Editing an antibody Fv against SdhE

The starting design is an antibody Fv modelled against SdhE, an FAD assembly factor from Gammaproteobacteria.

Target: MSRLRWRCRRGMRELDLLLEHFLAGGYGALDDAGRKRFEELLGEQDDILFGWFYQGEMPADAEMARLVEQIRNDFGLSR

Starting design: VH: EVQLQQSGPVLVKPGASVKISCKASGYDVTDDIMHWVRQSNGKSLEWIGRINFHDGKTSYKHNFKDKASLTVDKSSSTAYMELHSLTSEDSAVYYCARHFGDYWGQGTTLTVSS VL: QAVVTQESALTTSPGETVTLTCRSSTGAVTEGHFPNWVQEKPDHLFTGLIAGTRIRFPGVPARFSGSLIGDKAALTITGAQTEDEAIYFCALAEGYADVFGGGTKLTVL

Structure prediction before any mutation:
């Protein structure tokens, strides 16, 4: 958990708050595959994550795309 | 209570270097990112940079990358900013602030005078 | 290179609603700009009010609210009080760096 919190702190407030909110909320409802996928998401570069969360870009993988949408909805982003 | 306690005011001559401290208390700094900002004459605020307490990773505004060096000491919950090659234009009040900006230090006045 | 622009000064009265705005030179302000609002009271006392457009920090009075209005971030004080007399700064994330506005001096008479 503390390692995940650290990985959510990327230095960009717009990403950090979104990811930490999810970690404190919807993350707990994920199954093992979902939690592993969240860790894979945290491995992405910040500009890619910004594109996914704020610029309407979509991950190629359908399961990653669903996770991105879940994180956006958990935070309440409208775009 | 969350507090950011900064070191006291500094008076130095042009060309000097100084190191300003920001001691955090009342929370676990492990995952925090500390920001540094200055307020010059004319009330303008300038963002200088930030540092991650966990891994020491830094980012700087481009005009400060050769002016400032940020470090942290996790064991004392203290962030540091070293300012180099000071000129009178660097005279300002320097602040540390938590990542989301909720708490700020009390400020450190730096005066660079001949 | 981004410039963040705020009203230089506004005057209001106790009990009135006042809105401060924050504009970016690079385009419309979005949630991705992570608008932050900070209050400076006399003696260099800085306190955060709002993060990420509308998230009020714990202990900040409910009369302070944040929003996006048109192309700008906004801080609204609903029912201003005399202790709200202060300078209010906004900051926007412009790429990897934060850029502060020039601050709005709010006078409450």
């Amino acid at each position: 958990m503390s390692r995940l919190r650290w990985r959510c702190r990327r230095g960009m407030r717009e990403l950090d708050l979104l990811l930490e909110h999810f970690l404190a909320g919807g993350y707990g409802a994920l199954d093992d595959a979902g939690r592993k996928r969240f860790e894979e998401l945290l491995g992405e570069q910040d500009d890619i994550l910004f594109g996914w969360f704020y610029q309407g870009e979509m991950p190629a993988d359908a399961e990653m795309a669903r996770l991105v949408e879940q994180i956006r909805n958990d935070f309440g982003l409208s775009r | 209570e969350v507090q950011l306690q900064q070191s006291g005011p500094v008076l130095v001559k042009p060309g000097a270097s100084v190191k300003i401290s920001c001691k955090a208390s009342g929370y676990d700094v492990t995952d925090d990112i500390m920001h540094w900002v200055r307020q010059s004459n004319g009330k303008s605020l300038e963002w200088i940079g930030r540092i991650n307490f966990h891994d020491g990773k830094t980012s700087y505004k481009h005009n400060f990358k050769d002016k400032a060096s940020l470090t942290v000491d996790k064991s004392s919950s203290t962030a540091y900013m070293e300012l180099h090659s000071l000129t009178s234009e660097d005279s300002a009040v320097y602040y540390c602030a938590r990542h989301f900006g909720d708490y700020w230090g009390q400020g450190t006045t730096l005066t660079v005078s001949s | 290179q981004a410039v963040v622009t705020q009203e230089s000064a506004l005057t209001t009265s106790p009990g009135e609603t006042v809105t401060l705005t924050c504009r970016s030179s690079t385009g419309a302000v979005t949630e991705g700009h992570f608008p932050n609002w900070v209050q400076e009271k006399p003696d260099h006392l800085f306190t955060g009010l709002i993060a990420g457009t509308r998230i009020r920090f714990p202990g900040v009075p409910a009369r302070f609210s944040g929003s996006l209005i048109g192309d700008k971030a906004a801080l609204t004080i609903t029912g201003a009080q005399t202790e709200d007399e202060a300078i209010y700064f906004c900051a926007l994330a412009e790429g990897y760096a934060d850029v502060f506005g020039g601050g709005t001096k709010l006078t409450v008479l």

Numbering is sequential along each chain. Binder residues are marked VH or VL, and unmarked residues are the target's. Every structure here is computed, and every verdict on binding is a prediction drawn from it, never a measurement.

The first two VH loops lie along R5, W6, R9 and G11, while the third reaches R13, D16 and L17. VL F34 rests against R13, E14 and L17, and VL I55 meets F75. R13 also forms hydrogen bonds with VH H35 and VH H99 and a salt bridge with VL D98. This design is the first incumbent, the best so far, on which candidates are built.

1. The edits are VH D to W at position 31, VH N to L at 52 and VL N to R at 36. VH D31 salt-bridges R5 and bonds to R9; the asparagines graze the target. The complex is likely looser than the incumbent's, and cannot be modelled reliably. Losing the salt bridge while adding bulk may be responsible.

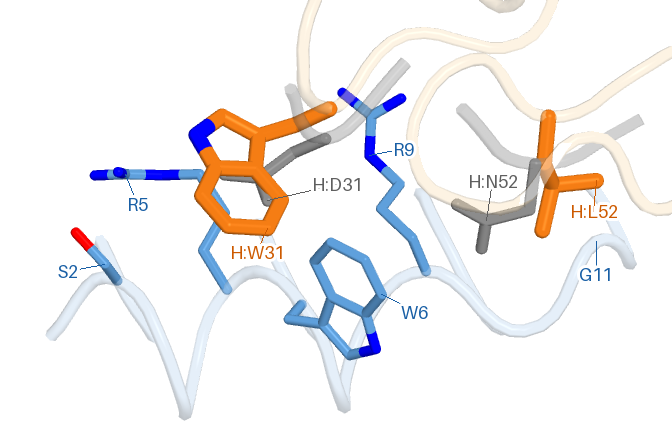
VH D to W at 31 and N to L at 52 near R5, W6 and R9, with old side chains gray, new ones orange and target residues blue. These views use one predicted model apiece and draw its polar contacts as dashes; the text counts only contacts that most of the models share.

2. This candidate takes VH H to R at position 54, VH F to K at 100 and VL E to D at 31. The old residues respectively touch W6, cover R13, D16 and L17, and graze Y54, L77 and S78. Association is predicted to be favored, making this the incumbent. VH R54 keeps W6, and VH K100 only brushes L17. The shorter VL D31 settles against Y54 and L77 and hydrogen-bonds to S78, plausibly contributing to the gain.

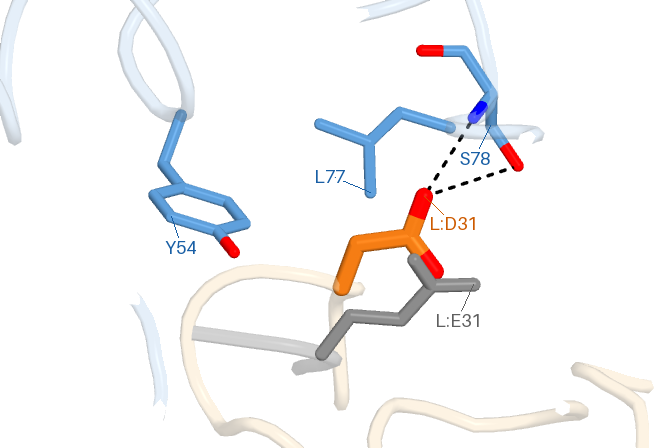
VL E to D at 31, with Y54, L77 and S78.

3. The edits are VH D to V at position 31, VL G to S at 32 and VL Y to H at 96. The aspartate contacts W6 and R9, the glycine skims E14, F50 and Y54, and the tyrosine covers G11 and M12. The predicted effect on binding is a reduction. Valine preserves its predecessor's contacts and serine meets Y54, but histidine finds no stable partner, a possible cost.

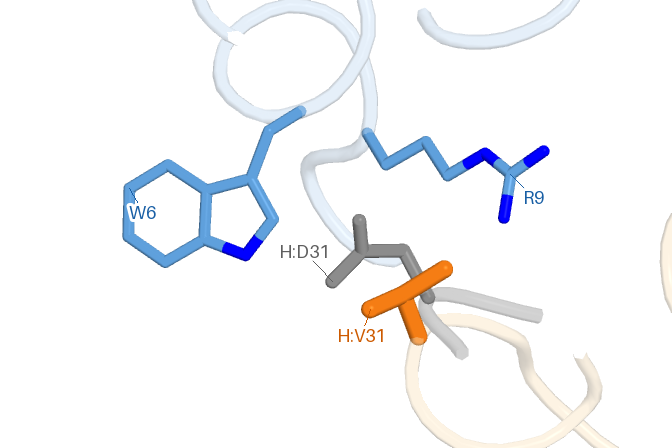
VH D to V at 31, with W6 and R9.

4. Here VH has D to G at position 32, near R9, and I to R at 33, against R9 and G11. VL has R to S at 54, where arginine bonds to the G76 backbone. The computed call is far worse, with no dependable placement. An arginine introduced beside R9 may be repelled.

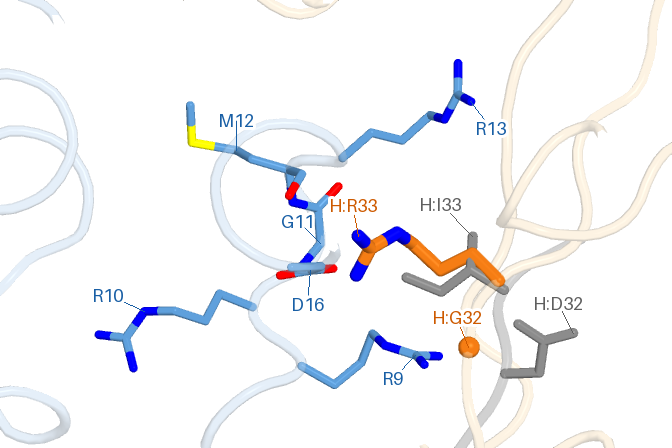
VH I to R at 33 and D to G at 32, laid onto the incumbent's pose near R9, G11 and R13.

5. The edits are VH K to E at position 100, beside L17; VL R to L at 54, bonded to G76; and VL Y to S at 96, over G11 and M12. The variant is expected to lose affinity. Leucine touches F75 and G76 without the hydrogen bond, serine loses contact, and glutamate lands near E20, where like charges probably repel.

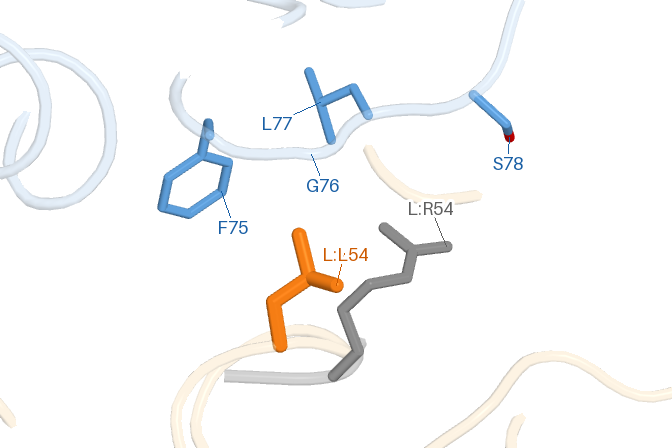
VL R to L at 54, with F75 and G76.

6. VH receives R to Y at position 54, T to P at 58 and H to N at 99. The arginine touches W6, the threonine has no regular partner, and the histidine contacts R9 and bonds to R13 and D16. This form is predicted to grip far less tightly, and its position is uncertain. Asparagine may be too small to fill the histidine's central role.

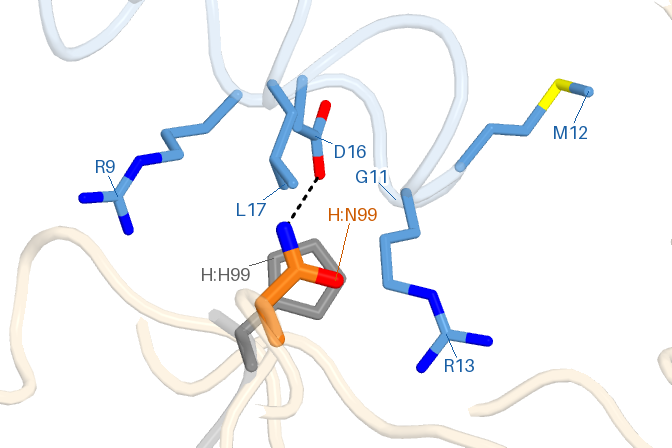
VH H to N at 99, with R9, R13 and D16.

7. The edits are VH D to Y at position 32, near R9; VL D to N at 31, bonded to S78; and VL Y to F at 96, over G11 and M12. The complex is likely far looser, and no trustworthy arrangement emerges. Neutral asparagine may accept the S78 hydrogen bonds less well than aspartate.

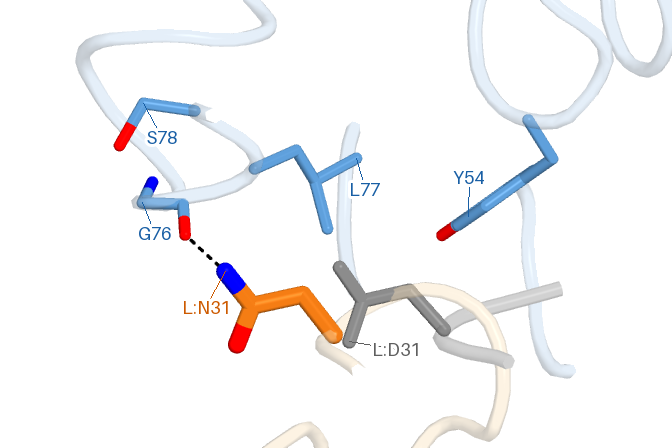
VL D to N at 31, with Y54, L77 and S78.

8. This candidate pairs VH I to V at position 33, against R9 and G11, with VL G to S at 32, skimming E14, F50 and Y54. Association is predicted to be strongly disfavored. No reliable model is available to explain why such small edits cost so much.

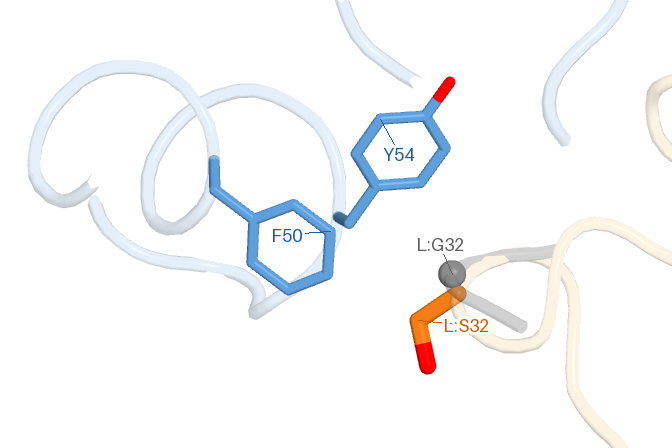
VL G to S at 32, with F50 and Y54.

9. VH D to V at position 31, which contacts W6 and R9, accompanies VL G to S at 32, near Y54. The modelled effect on binding is a reduction. Valine only grazes R9. Serine meets Y54 while VL D31 loses it, suggesting that the added side chain displaces its neighbor.

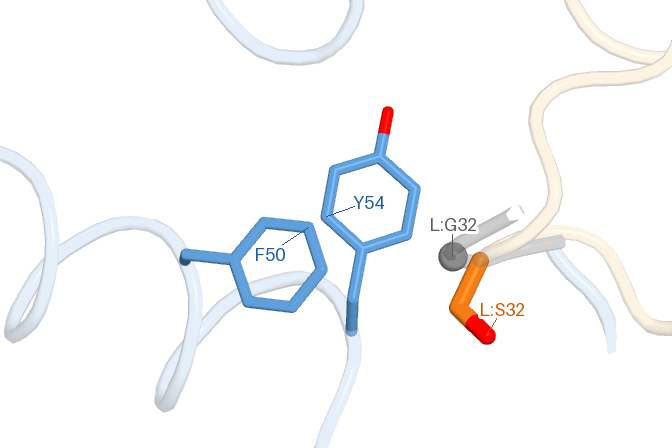
VL G to S at 32 beside F50 and Y54.

10. The edits are VH D to V at position 31, against W6 and R9; VL Y to H at 96, over G11 and M12; and VL A to K at 97, which has no regular partner. The computed call is far better, and this becomes the incumbent. Valine keeps the old contacts, while histidine lies against M12 and F50 and hydrogen-bonds to E14. VH R50 and VH R54 gain bonds to the target backbone. Candidate 3 shares the valine and histidine, so the difference lies in keeping VL G32, adding the lysine, or both. The lysine makes no lasting contact, so any help is probably indirect.

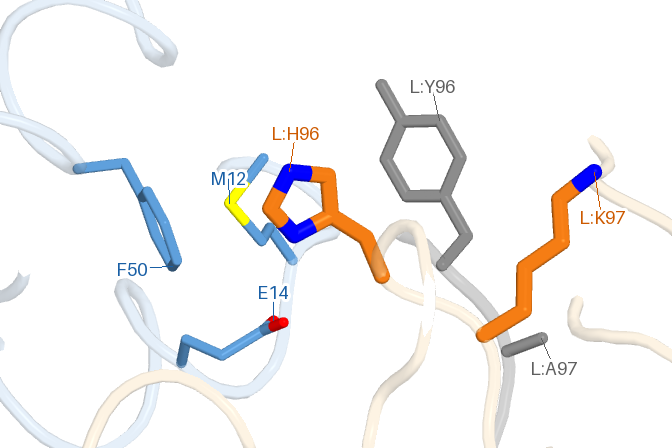
VL Y to H at 96 and A to K at 97 near M12, E14 and F50, with the old binder laid onto the new pose.

11. The edits are VH R to S at position 50, VL G to S at 32, near Y54, and VL R to Q at 54. The arginines bond to the backbones of G11 and G76, respectively. The variant is expected to lose affinity. VL S32 meets Y54, but both bonds disappear, probably because the replacements lack reach.

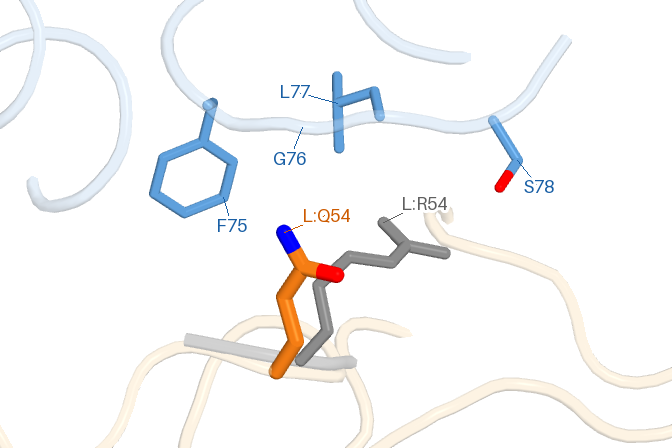
VL R to Q at 54, with F75 and G76.

12. VL takes G to S at position 32, near Y54, and P to A at 35, which has no regular partner. This form is predicted to grip less tightly. Serine again meets Y54, and alanine stays out of contact. Every candidate with this serine has lost, hinting that the loop needs glycine's compactness or flexibility, though the edit never appears alone.

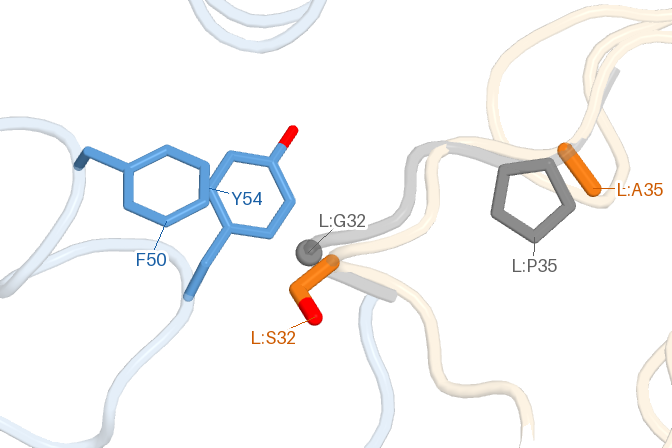
VL G to S at 32 and P to A at 35, with F50 and Y54.

13. VH takes I to V at position 33, which touches G11, and R to K at 50, which bonds to its backbone. The complex is likely tighter, and becomes the incumbent. Lysine keeps the bond, valine draws back, and VH V31 loses its bond to R9. These contacts do not explain the gain.

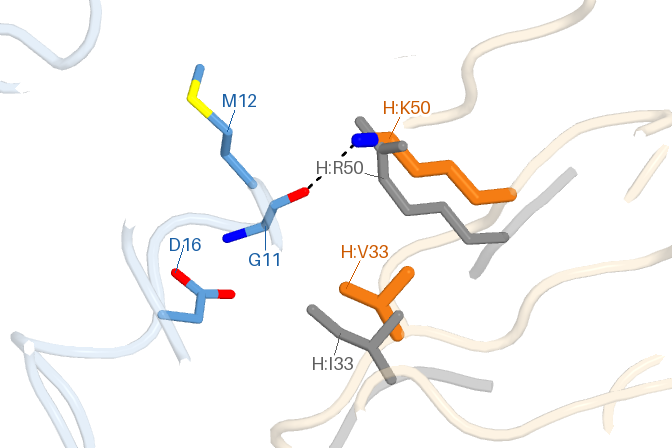
VH I to V at 33 and R to K at 50, with G11, M12 and D16.

14. The edits are VH N to S at position 52, grazing G11; VL F to E at 34, against R13, E14, L17 and F75; and VL G to I at 52, grazing F75. Association is predicted to be strongly disfavored, and the binder cannot be placed reliably. Glutamate would bury a charge beside E14 and nonpolar side chains, a probable penalty.

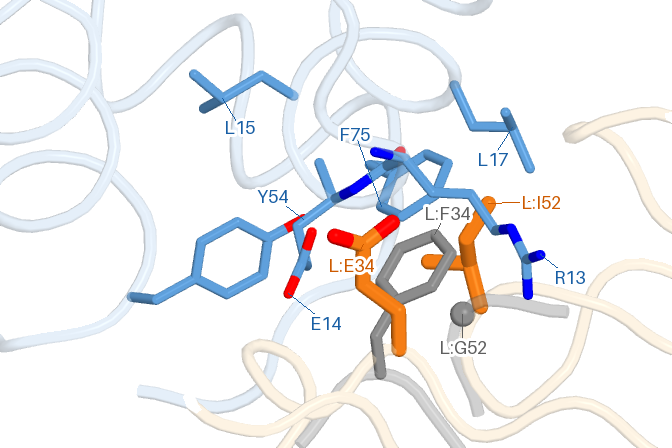
VL F to E at 34 and G to I at 52, laid onto the incumbent's pose near R13, E14, L17 and F75.

15. VL receives D to E at position 31, I to L at 55 and H to Y at 96. The aspartate contacts Y54, L77 and S78, the isoleucine F75, and the histidine M12, F50 and E14. The predicted effect on binding is a reduction. Leucine keeps F75, but glutamate gives up Y54 and tyrosine retains only M12, losses that plausibly explain the result.

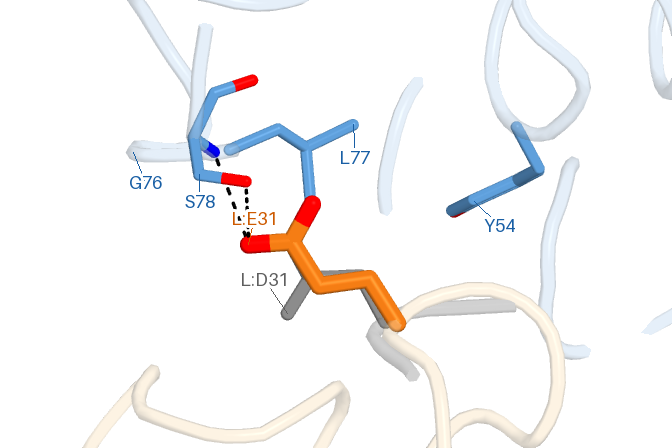
VL D to E at 31, with Y54, L77 and S78.

16. VL takes F to W at position 34, against R13, E14, L17 and F75; R to S at 54, bonded to G76; and D to L at 98, salt-bridged to R13. The computed call is far worse, without a credible placement. Tryptophan may crowd its site, while the other edits remove polar anchors.

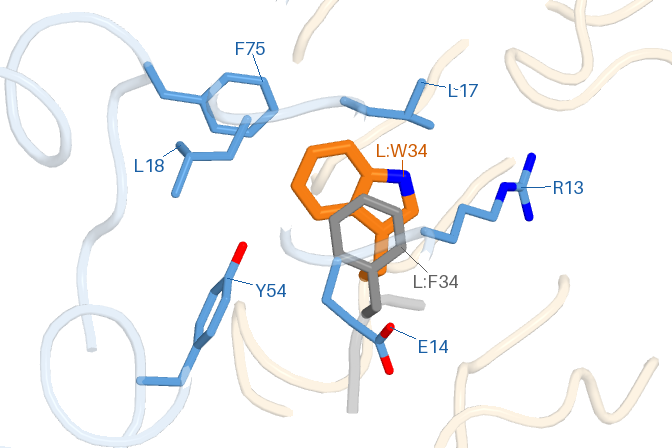
VL F to W at 34, with R13, E14, L17 and F75.

17. VL takes D to E at position 31, against Y54, L77 and S78, and H to Y at 96, against M12, F50 and E14. The variant is expected to lose much affinity. Contacts with Y54, F50 and E14 again vanish. Candidate 15 differs only by VL L55, which appears to soften the loss, though its contacts do not show how.

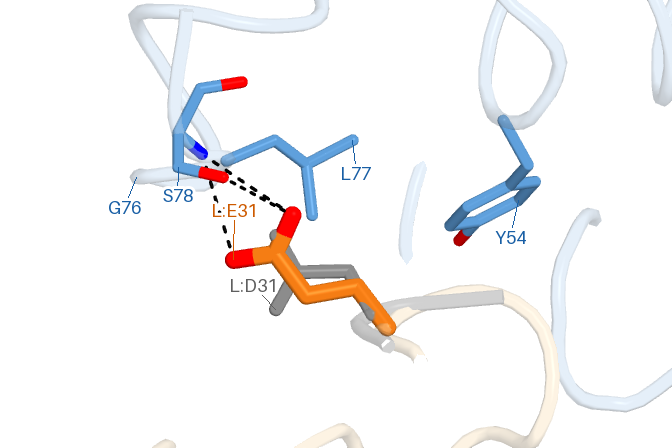
VL D to E at 31 beside Y54, L77 and S78.

Candidate 13 is the best overall, with a confidently modelled interface and far better predicted binding than the start. It carries the edits of candidates 2, 10 and 13.

Final design: VH: EVQLQQSGPVLVKPGASVKISCKASGYDVTVDVMHWVRQSNGKSLEWIGKINFRDGKTSYKHNFKDKASLTVDKSSSTAYMELHSLTSEDSAVYYCARHKGDYWGQGTTLTVSS VL: QAVVTQESALTTSPGETVTLTCRSSTGAVTDGHFPNWVQEKPDHLFTGLIAGTRIRFPGVPARFSGSLIGDKAALTITGAQTEDEAIYFCALAEGHKDVFGGGTKLTVL

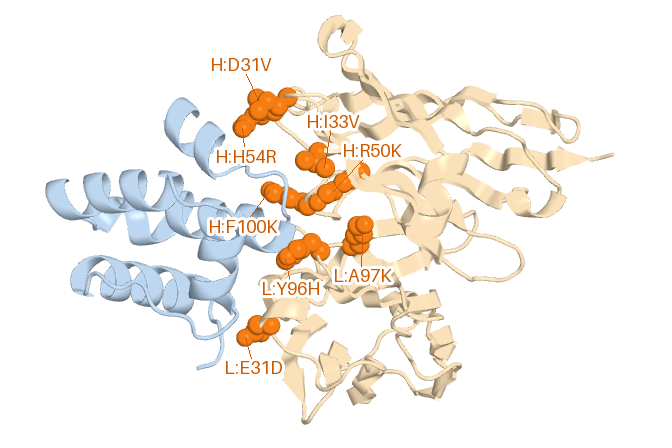
The final complex, with the target pale blue, the binder pale orange and side chains that differ from the start as orange spheres.

The predictions favor a binder centered on R13, held by VH H35, VH H99 and the acidic VL D98, with VH H99 also bonding to D16. Phenylalanine at VL 34 suits the surface formed by E14, L17 and F75, with an aliphatic residue at VL 55 alongside. Long, basic side chains at VH 50, VH 54 and VL 54 reach the backbone at G11, W6 and R9, and G76, respectively. Aspartate at VL 31 fits Y54 and S78, and histidine at VL 96 can engage M12, F50 and E14 in the right surroundings.

Since edits come in groups, individual preferences remain inferences. The predictions argue against serine at VL 32, acid at VH 100 near E20, arginine at VH 33 near R9, charge or extra bulk at VL 34, and shortening VL R54.